# Reading a helical minibinder against a mycobacterial nitroreductase-family protein

## The two chains and the site

The target is a nitroreductase/quinone reductase family protein from Mycobacterium sp., possibly a single domain of it.

Target sequence: MDADPANVHPLVLFAVRRIINPVERAMLLSRLHRFAGSSTLMLLTYTGRKSGQRFTVPVGYRQDGNTLASFTPFAWSKNLHGDADVEVILRGEQRRGTATVVTDPELVAPALATYLEGNSGDARFFKVRLDGTQHPNLDDVAAVAPHTAMITIRLEQ

The binder is a 91-residue helical minibinder.

Starting binder sequence: MKLYKKTGLTLEEILEELMELAIEKVHYYNFMGEIDPKDVEEYEEIVDALEDAYVEIKKGSSNYIDALKKKVEIAKDINKELVEELLEELN

Here is the predicted structure of the unmutated complex.
């Protein structure tokens, strides 16, 4: 990594503190380096619905006005159902918000396609091919949408 | 006051630490994107089992023990020392 220590992205510092083993740390830092200088990653902190424990995850996001959107195929999103209070570190600033989850494929598919237009580096994660012009393959988006949760966060002041 | 010999953590604290470490594995895979979702599902099941145990312990129940023991071998990948101490407490 060629970054000046004063310019180390906050997500890199988070990853170094939380890494369980050296191989996973190296792989995480490699992916974060690919996104270095990007403003499309944030830290999301949520509360476990059963335990009340707080967990923090780095996620890609798209901002539209006062609303953030992020996507995951994984079940941890279930902790965000029902207008969950969350905190984010968004472009270096801590913000609070209310999260909810959308799972309807008719809503998820077009939103995911729009997200991937602005975040094409994430397409492989969702098993969505890019057409030759860096646009998400819409048949692939439709195929994964039934298994993808859209997390929407309404930011507070 | 119960003190656990290797870590100094209570059973509740061992579960809290393992929950955090297990969910970090899930979040690592969520971010990296090149791992089979089925492999991630195992870690999500470990988190669920740990959360269930956490809740049942607060009720004074032992209903979690069999489910947790079944999952704990995978959790050694996360932190062998904590898992071994947990298994000692569960018999």
């Amino acid at each position: 990594m060629d970054a000046d220590p004063a310019n180390v992205h906050p997500l890199v510092l988070f990853a170094v503190r939380r890494i369980i083993n050296p191989v996973e740390r190296a792989m995480l830092l490699s992916r974060l380096h690919r996104f270095a200088g990007s403003s499309t990653l944030m830290l999301l902190t949520y509360t476990g619905r059963k335990s009340g424990q707080r967990f923090t995850v780095p996620v890609g996001y798209r901002q539209d006005g006062n609303t953030l959107a992020s996507f995951t195929p994984f079940a941890w999103s279930k902790n965000l159902h029902g207008d969950a209070d969350v905190e984010v570190i968004l472009r270096g600033e801590q913000r609070r918000g209310t999260a909810t989850v959308v799972t309807d494929p008719e809503l998820v598919a077009p939103a995911l396609a729009t997200y991937l237009e602005g975040n094409s580096g994430d397409a492989r994660f969702f098993k969505v091919r890019l057409d030759g012009t860096q646009h998400p393959n819409l048949d692939d988006v439709a195929a994964v949408a039934p298994h993808t949760a859209m997390i929407t966060i309404r930011l507070e002041q | 006051m119960k003190l656990y010999k290797k870590t100094g953590l209570t059973l509740e604290e061992i579960l809290e630490e393992l929950m955090e470490l297990a969910i970090e594995k899930v979040h690592y895979y969520n971010f990296m994107g090149e791992i089979d979702p089925k492999d991630v599902e195992e870690y999500e099941e470990i988190v669920d089992a740990l959360e269930d145990a956490y809740v049942e312990i607060k009720k004074g129940s032992s209903n979690y023990i069999d489910a947790l023991k079944k999952k704990v071998e995978i959790a050694k990948d996360i932190n062998k020392e904590l898992v071994e101490e947990l298994l000692e407490e569960l018999n």

What does the binder face? The target offers a mixed surface: strand residues Tyr46, Gln53, Phe55, Val57 and Pro58, a polar loop at Lys50 and Ser51, an aromatic stretch at Phe74, Ala75 and Trp76, and Arg124 and Phe125 near its end. Binder helix 1 crosses the strands, while helix 2 runs from the aromatic stretch to the Lys50 loop.

How are the effects known? A model predicts each structure, and each effect comes from comparing the interface scores it gives; nothing here is measured. Each variant is compared with the parent sequence, meaning the best design so far.

## Helix 1, helix 2 and the helix behind them

Binder Glu24 forms a salt bridge with target Arg18, binder Lys25 pairs with target Glu24, and binder Glu51 hydrogen-bonds to target Ser51 while packing on Lys50. Is the p.Glu24Trp, p.Lys25Met, p.Glu51Ser version a better binder than the parent sequence?

No, it is predicted to be the poorer binder, and the parent sequence stands. The model settles on no reliable pose, so new contacts can't be read. All three edits remove a charge that faces the target, which probably costs binding, but their shares can't be separated.

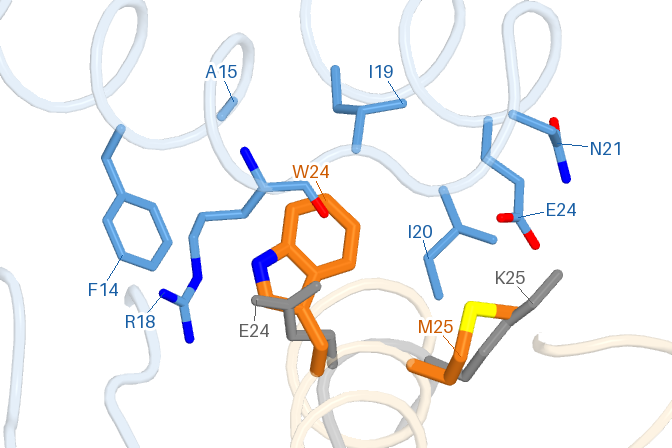
Binder edits p.Glu24Trp and p.Lys25Met laid onto the parent pose, near target Arg18 and Glu24, with old side chains gray, new ones orange and target residues blue. Here and below, any dashes link polar atoms that lie close in one sampled model; the description keeps to bonds found in a majority of the models.

The side chain of binder Glu44 hydrogen-bonds to the target backbone at Ala75 and Trp76 and packs on Phe74 and Ala75. Does p.Glu44Asp confer improved recognition of the target?

No, predicted recognition worsens, and the parent sequence is unchanged. The new pose is too uncertain to interpret. Aspartate keeps the charge but is shorter, so it may not reach the same backbone.

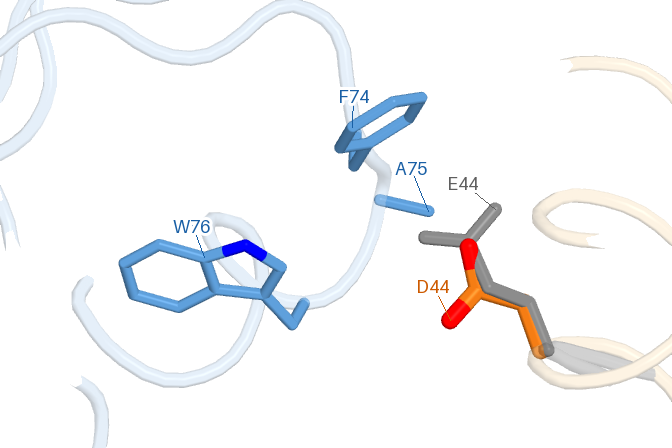
Binder edit p.Glu44Asp laid onto the parent pose, beside target Phe74, Ala75 and Trp76.

Binder Asn30 hydrogen-bonds to target Thr72 and packs on Phe74. Phe31 sits among target Leu28, Arg31, Leu32, Leu41 and Pro58, and Glu51 holds the Lys50 loop. Is the p.Asn30Asp, p.Phe31Met, p.Glu51Ser variant predicted to strengthen or weaken binding?

It is predicted to weaken it, so the parent sequence carries on. No dependable pose emerges. Serine at 51 is short and uncharged, a likely handicap beside Lys50, though any of the three edits could be responsible.

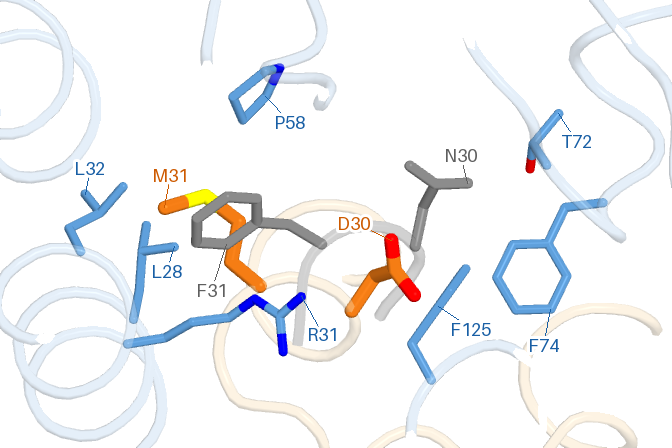
Binder edits p.Asn30Asp and p.Phe31Met laid onto the parent pose, near target Leu28, Pro58, Thr72 and Phe74.

Binder Ile78 lies in helix 3 and has no steady contact with the target. Does p.Ile78Thr disrupt the binder's association with the target?

Yes, association is predicted to be disrupted, and the edit is not kept. The interface contacts don't explain this. Threonine is more polar than isoleucine, so the effect may arise within the binder itself.

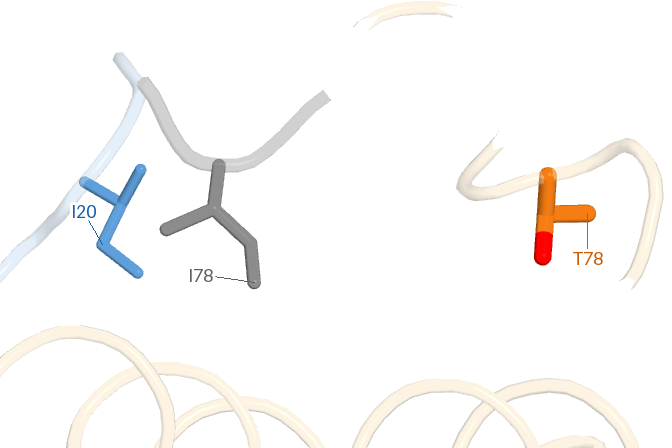
Binder edit p.Ile78Thr laid onto the parent pose, with target Ile20 drawn.

Binder Met19 packs on target Ser51, and Glu44 holds the backbone at Ala75 and Trp76. Is the p.Met19Lys, p.Glu44Asp version a better binder than the parent sequence?

No, the prediction makes it a poorer one, and the parent sequence remains. Again no trustworthy pose is available. The shorter acid at 44 is already unfavorable alone, so it probably contributes here; what Lys19 does is unresolved.

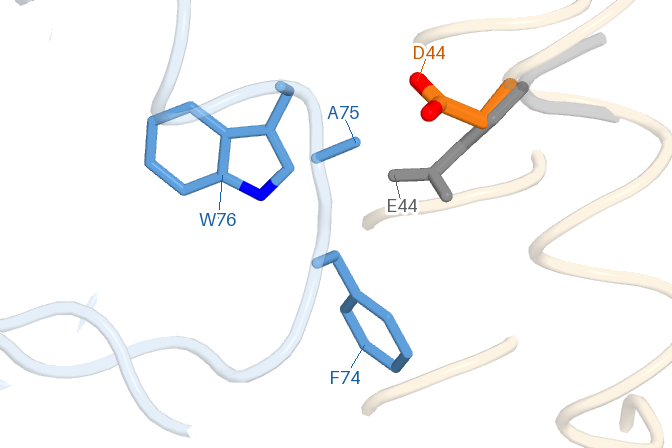
Binder edit p.Glu44Asp from the paired variant, laid onto the parent pose beside target Phe74, Ala75 and Trp76.

Binder Leu21 has no steady target contact, Glu51 binds Lys50 and Ser51, and Val55 packs on Lys50. Do p.Leu21Tyr, p.Glu51Arg and p.Val55Ile together confer improved recognition?

No, recognition is predicted to worsen, and none of the three is carried forward. The new contacts stay unresolved. Arg51 would put a positive charge beside target Lys50, where repulsion is likely, but the other edits may matter too.

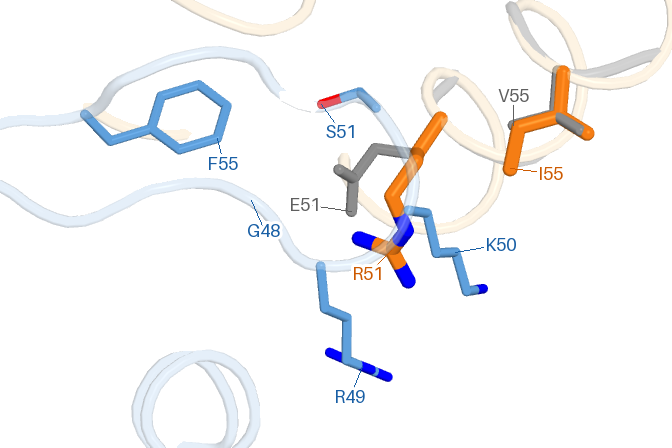
Binder edits p.Glu51Arg and p.Val55Ile laid onto the parent pose, near target Arg49, Lys50 and Ser51.

## The Phe55 strand, the Ala75–Trp76 backbone and the Lys50 loop

Binder Ile23, in the middle of helix 1, packs on target Phe55. Is the p.Ile23Val variant predicted to strengthen or weaken binding?

It is predicted to strengthen it, and p.Ile23Val joins the parent sequence. Val23 still packs on Phe55. The smaller nonpolar side chain may simply fit better, though the contact itself doesn't show why.

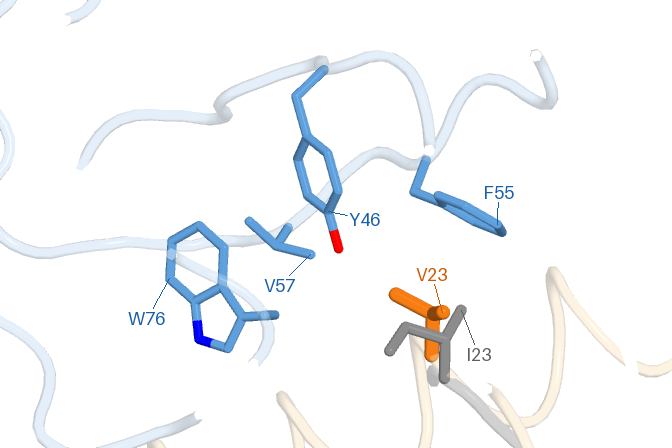
Binder edit p.Ile23Val near target Tyr46, Phe55, Val57 and Trp76.

In this new parent sequence, binder Glu44 still hydrogen-bonds to the backbone of target Ala75 and Trp76. Does p.Glu44Trp disrupt the association?

Yes, disruption is predicted, and Glu44 stays. The variant's pose is not reliable enough to list contacts. Tryptophan is bulky and uncharged, so it is probably a poor substitute for the acid's hydrogen bonds.

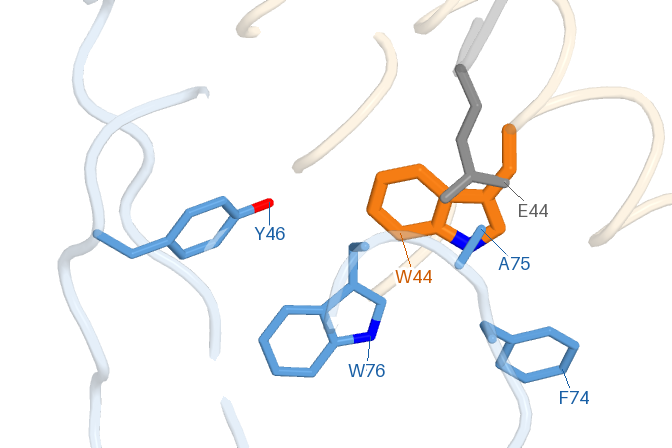
Binder edit p.Glu44Trp near target Tyr46, Phe74, Ala75 and Trp76.

Binder Glu34, in the loop between helices 1 and 2, now forms a salt bridge with target Arg31, and Glu44 keeps its backbone contacts. Is the p.Glu34Met, p.Glu44Trp version a better binder than the parent sequence?

No, it is predicted to be poorer, and both glutamates stay. No clear pose results. Trp44 is unfavorable by itself, and Met34 cannot form a salt bridge, but how much the second edit adds is unknown.

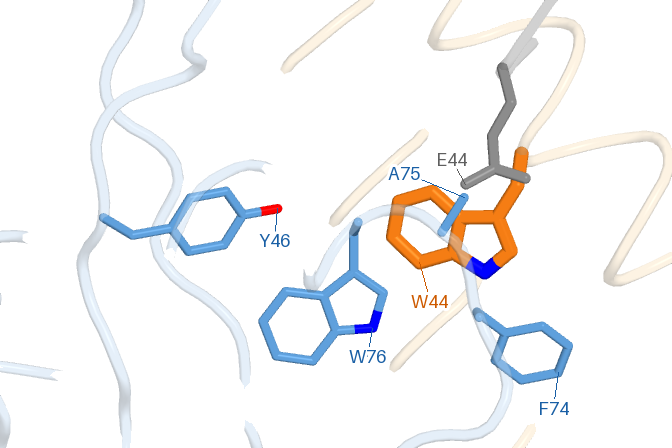
Binder edit p.Glu44Trp from the paired variant, near target Phe74, Ala75 and Trp76.

Binder Phe31 now packs on target Leu11, Phe35 and Leu41, while Glu51 holds Lys50 and Ser51. Do p.Phe31Ala and p.Glu51Ile confer improved recognition?

No, predicted recognition becomes far worse, and the parent sequence is kept. The model offers no firm pose. Alanine is probably too small to cover this nonpolar patch, but the loss of Glu51 is not separated from it.

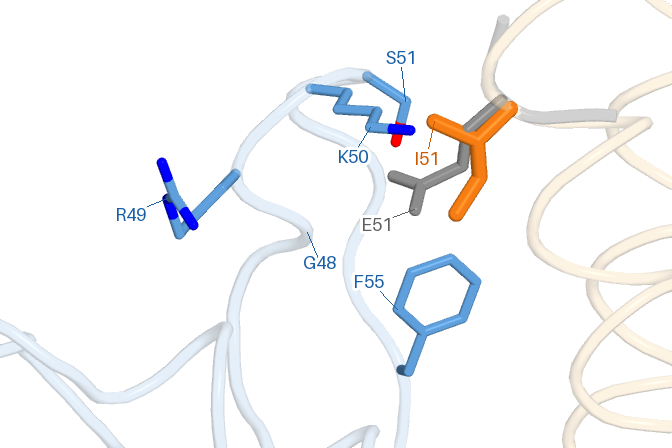
Binder edit p.Glu51Ile laid onto the parent pose, near target Lys50, Ser51 and Phe55.

Binder Met32 packs on target Met27, Leu28 and Arg31; Glu44 and Glu51 make their usual hydrogen bonds. Is the p.Met32Phe, p.Glu44Asp, p.Glu51Leu variant predicted to strengthen or weaken binding?

It is predicted to weaken it greatly, and all three edits are dropped. New contacts can't be assigned. Leucine at 51 has no polar group to replace the acid's hydrogen bonds, a likely part of the loss, but the edits are not tested apart here.

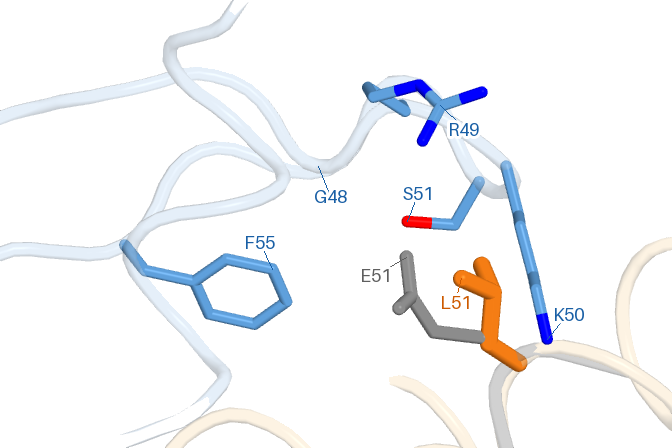
Binder edit p.Glu51Leu laid onto the parent pose, near target Lys50, Ser51 and Phe55.

## Helix 1, the connecting loop and the start of helix 2

Binder Glu16 packs on target Gln53, while Leu21 and Tyr29 only graze Arg18 and Glu24 of the target. Do p.Glu16Asp, p.Leu21Ile and p.Tyr29Phe disrupt the association?

Yes, severely, according to the prediction, and the parent sequence is retained. The pose is unresolved. Such light contacts don't account for so large a loss, and no single edit can be blamed.

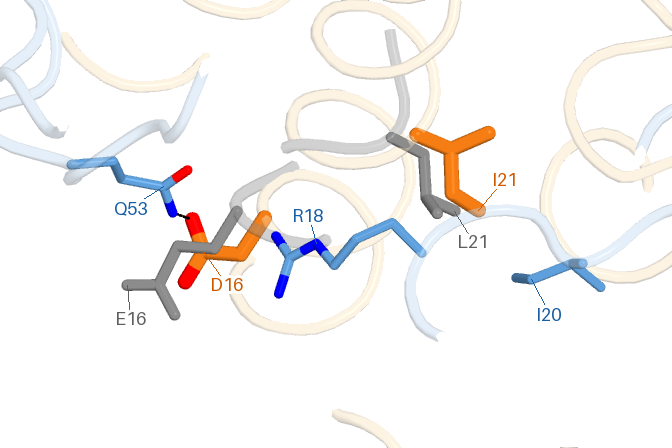
Binder edits p.Glu16Asp and p.Leu21Ile near target Arg18, Ile20 and Gln53.

Binder Val23 packs on target Phe55, and Glu34 forms its salt bridge with Arg31. Is the p.Val23Leu, p.Glu34Asp version a better binder than the parent sequence?

No, it is predicted to be a poorer one, so Val23 and Glu34 remain. Leu23 still packs on Phe55, but Asp34 has no steady target contact. The shorter acid may fall short of Arg31, though Leu23 could also contribute.

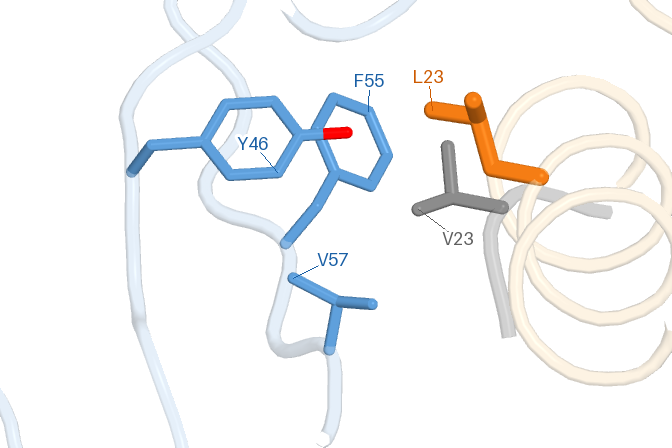
Binder edit p.Val23Leu near target Tyr46, Phe55 and Val57.

Binder His27 packs on target Val57 and Trp76, and Asn30 on Phe74 and Phe125. Do p.His27Asp and p.Asn30Lys confer improved recognition?

No, recognition is predicted to worsen, and neither edit is kept. There is no convincing pose to read. Both edits place a charged side chain against a largely nonpolar, aromatic surface, which is probably unfavorable.

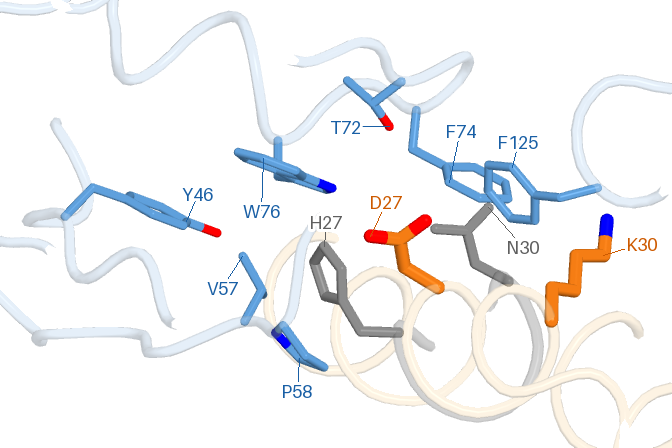
Binder edits p.His27Asp and p.Asn30Lys near target Val57, Phe74, Trp76 and Phe125.

Binder Met32 packs on target Met27, Leu28 and Arg31, whereas Glu42, in helix 2, has no steady target contact. Is the p.Met32Glu, p.Glu42Lys variant predicted to strengthen or weaken binding?

It is predicted to strengthen it by a wide margin, and both edits enter the parent sequence. Neither new residue holds the target steadily. The pose shifts: binder Glu24 gains a salt bridge with target Arg25 but loses its packing on Phe14, while Lys25 and Tyr28 lose their contacts with target Glu24. These changes don't explain the gain.

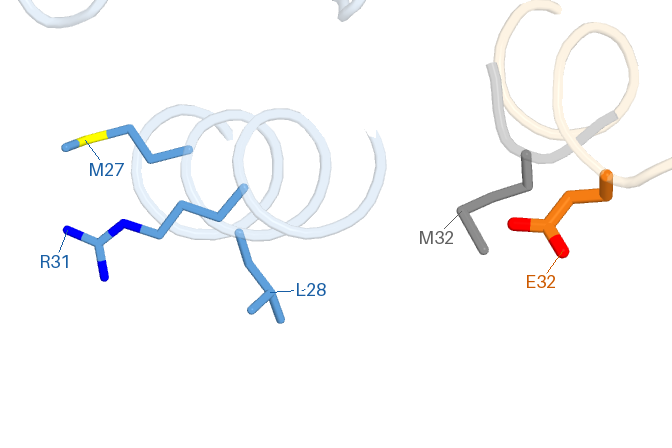
Binder edit p.Met32Glu near target Met27, Leu28 and Arg31.

Binder Tyr28 now packs on target Leu29, and Glu44 still holds the backbone at Ala75 and Trp76. Do p.Tyr28Phe and p.Glu44Leu disrupt the association?

Yes, the predicted disruption is large, and the parent sequence is unchanged. No solid pose is found. Leucine can't make the hydrogen bonds of Glu44, which probably hurts, though Phe28 may share the blame.

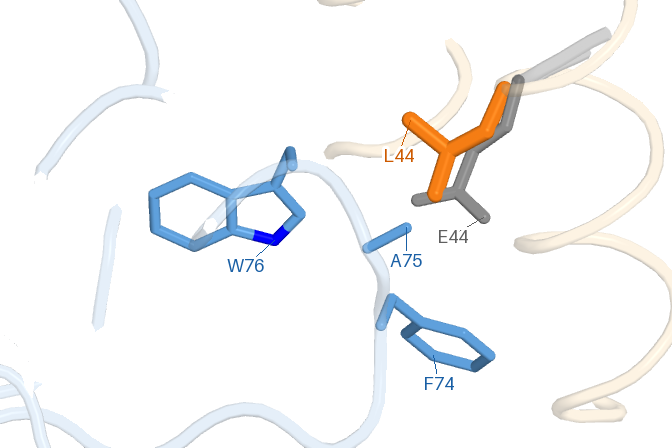
Binder edit p.Glu44Leu laid onto the parent pose, beside target Phe74, Ala75 and Trp76.

Binder Tyr4 has no steady target contact, Phe31 packs on target Leu41 and Pro58, and Pro37, at the start of helix 2, just grazes Phe74 and Lys127. Is the p.Tyr4Phe, p.Phe31Leu, p.Pro37Tyr version a better binder than the parent sequence?

Yes, it is predicted to be the better binder, and all three edits are kept. The pose shifts again. Leu31 keeps only Pro58, and Phe4 still has no steady contact. Tyr37 packs on Pro73, Phe74 and Lys127, and its side chain hydrogen-bonds to the backbone of Phe125. This aromatic, polar side chain plausibly drives the gain, but the edits are not separated.

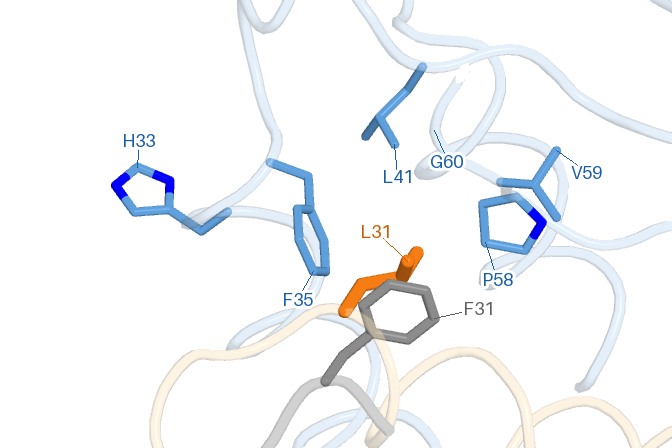
Binder edit p.Phe31Leu near target Phe35, Leu41, Pro58 and Val59.

## The best design and what this target wants

Which design ends up best? It is this last one, predicted to be far better than the start, with p.Tyr4Phe, p.Ile23Val, p.Phe31Leu, p.Met32Glu, p.Pro37Tyr and p.Glu42Lys.

Final binder sequence: MKLFKKTGLTLEEILEELMELAVEKVHYYNLEGEIDYKDVEKYEEIVDALEDAYVEIKKGSSNYIDALKKKVEIAKDINKELVEELLEELN

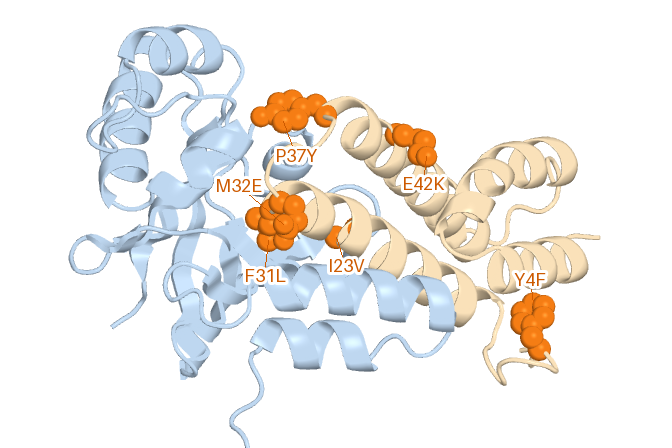
The whole final complex, with the target pale blue, the binder pale orange and the side chains that differ from the start shown as orange spheres.

Which positions carry the interface, and what do they need? The predictions most clearly favor glutamate at binder 44, where its side chain reaches the backbone of target Ala75 and Trp76. Aspartate and tryptophan each fare worse there alone, and leucine does so alongside another edit. Glutamate also looks right at 51, facing Lys50 and Ser51: serine, arginine, isoleucine and leucine all appear in weaker variants, though never alone. Asp48 and Asp52 add salt bridges to Lys50.

What suits the nonpolar surface? Valine at 23 is favored over isoleucine against Phe55; leucine is less certain, having been tried only with another edit. Position 31 seems to accept leucine beside Pro58, while alanine and methionine appear only in weaker combinations. Tyrosine at 37 suits the Phe74 and Phe125 region, and His27 and Asn30 are best left uncharged by acid or lysine swaps, as far as combined edits can show.

What should be avoided? The predictions advise against shortening or neutralizing the acids at 44 and 51, and caution against doing so at 34, which pairs with Arg124 in the final model. They also warn that residues away from the contacts matter: p.Ile78Thr weakens predicted binding, while p.Met32Glu with p.Glu42Lys greatly improves it, and the contacts explain neither.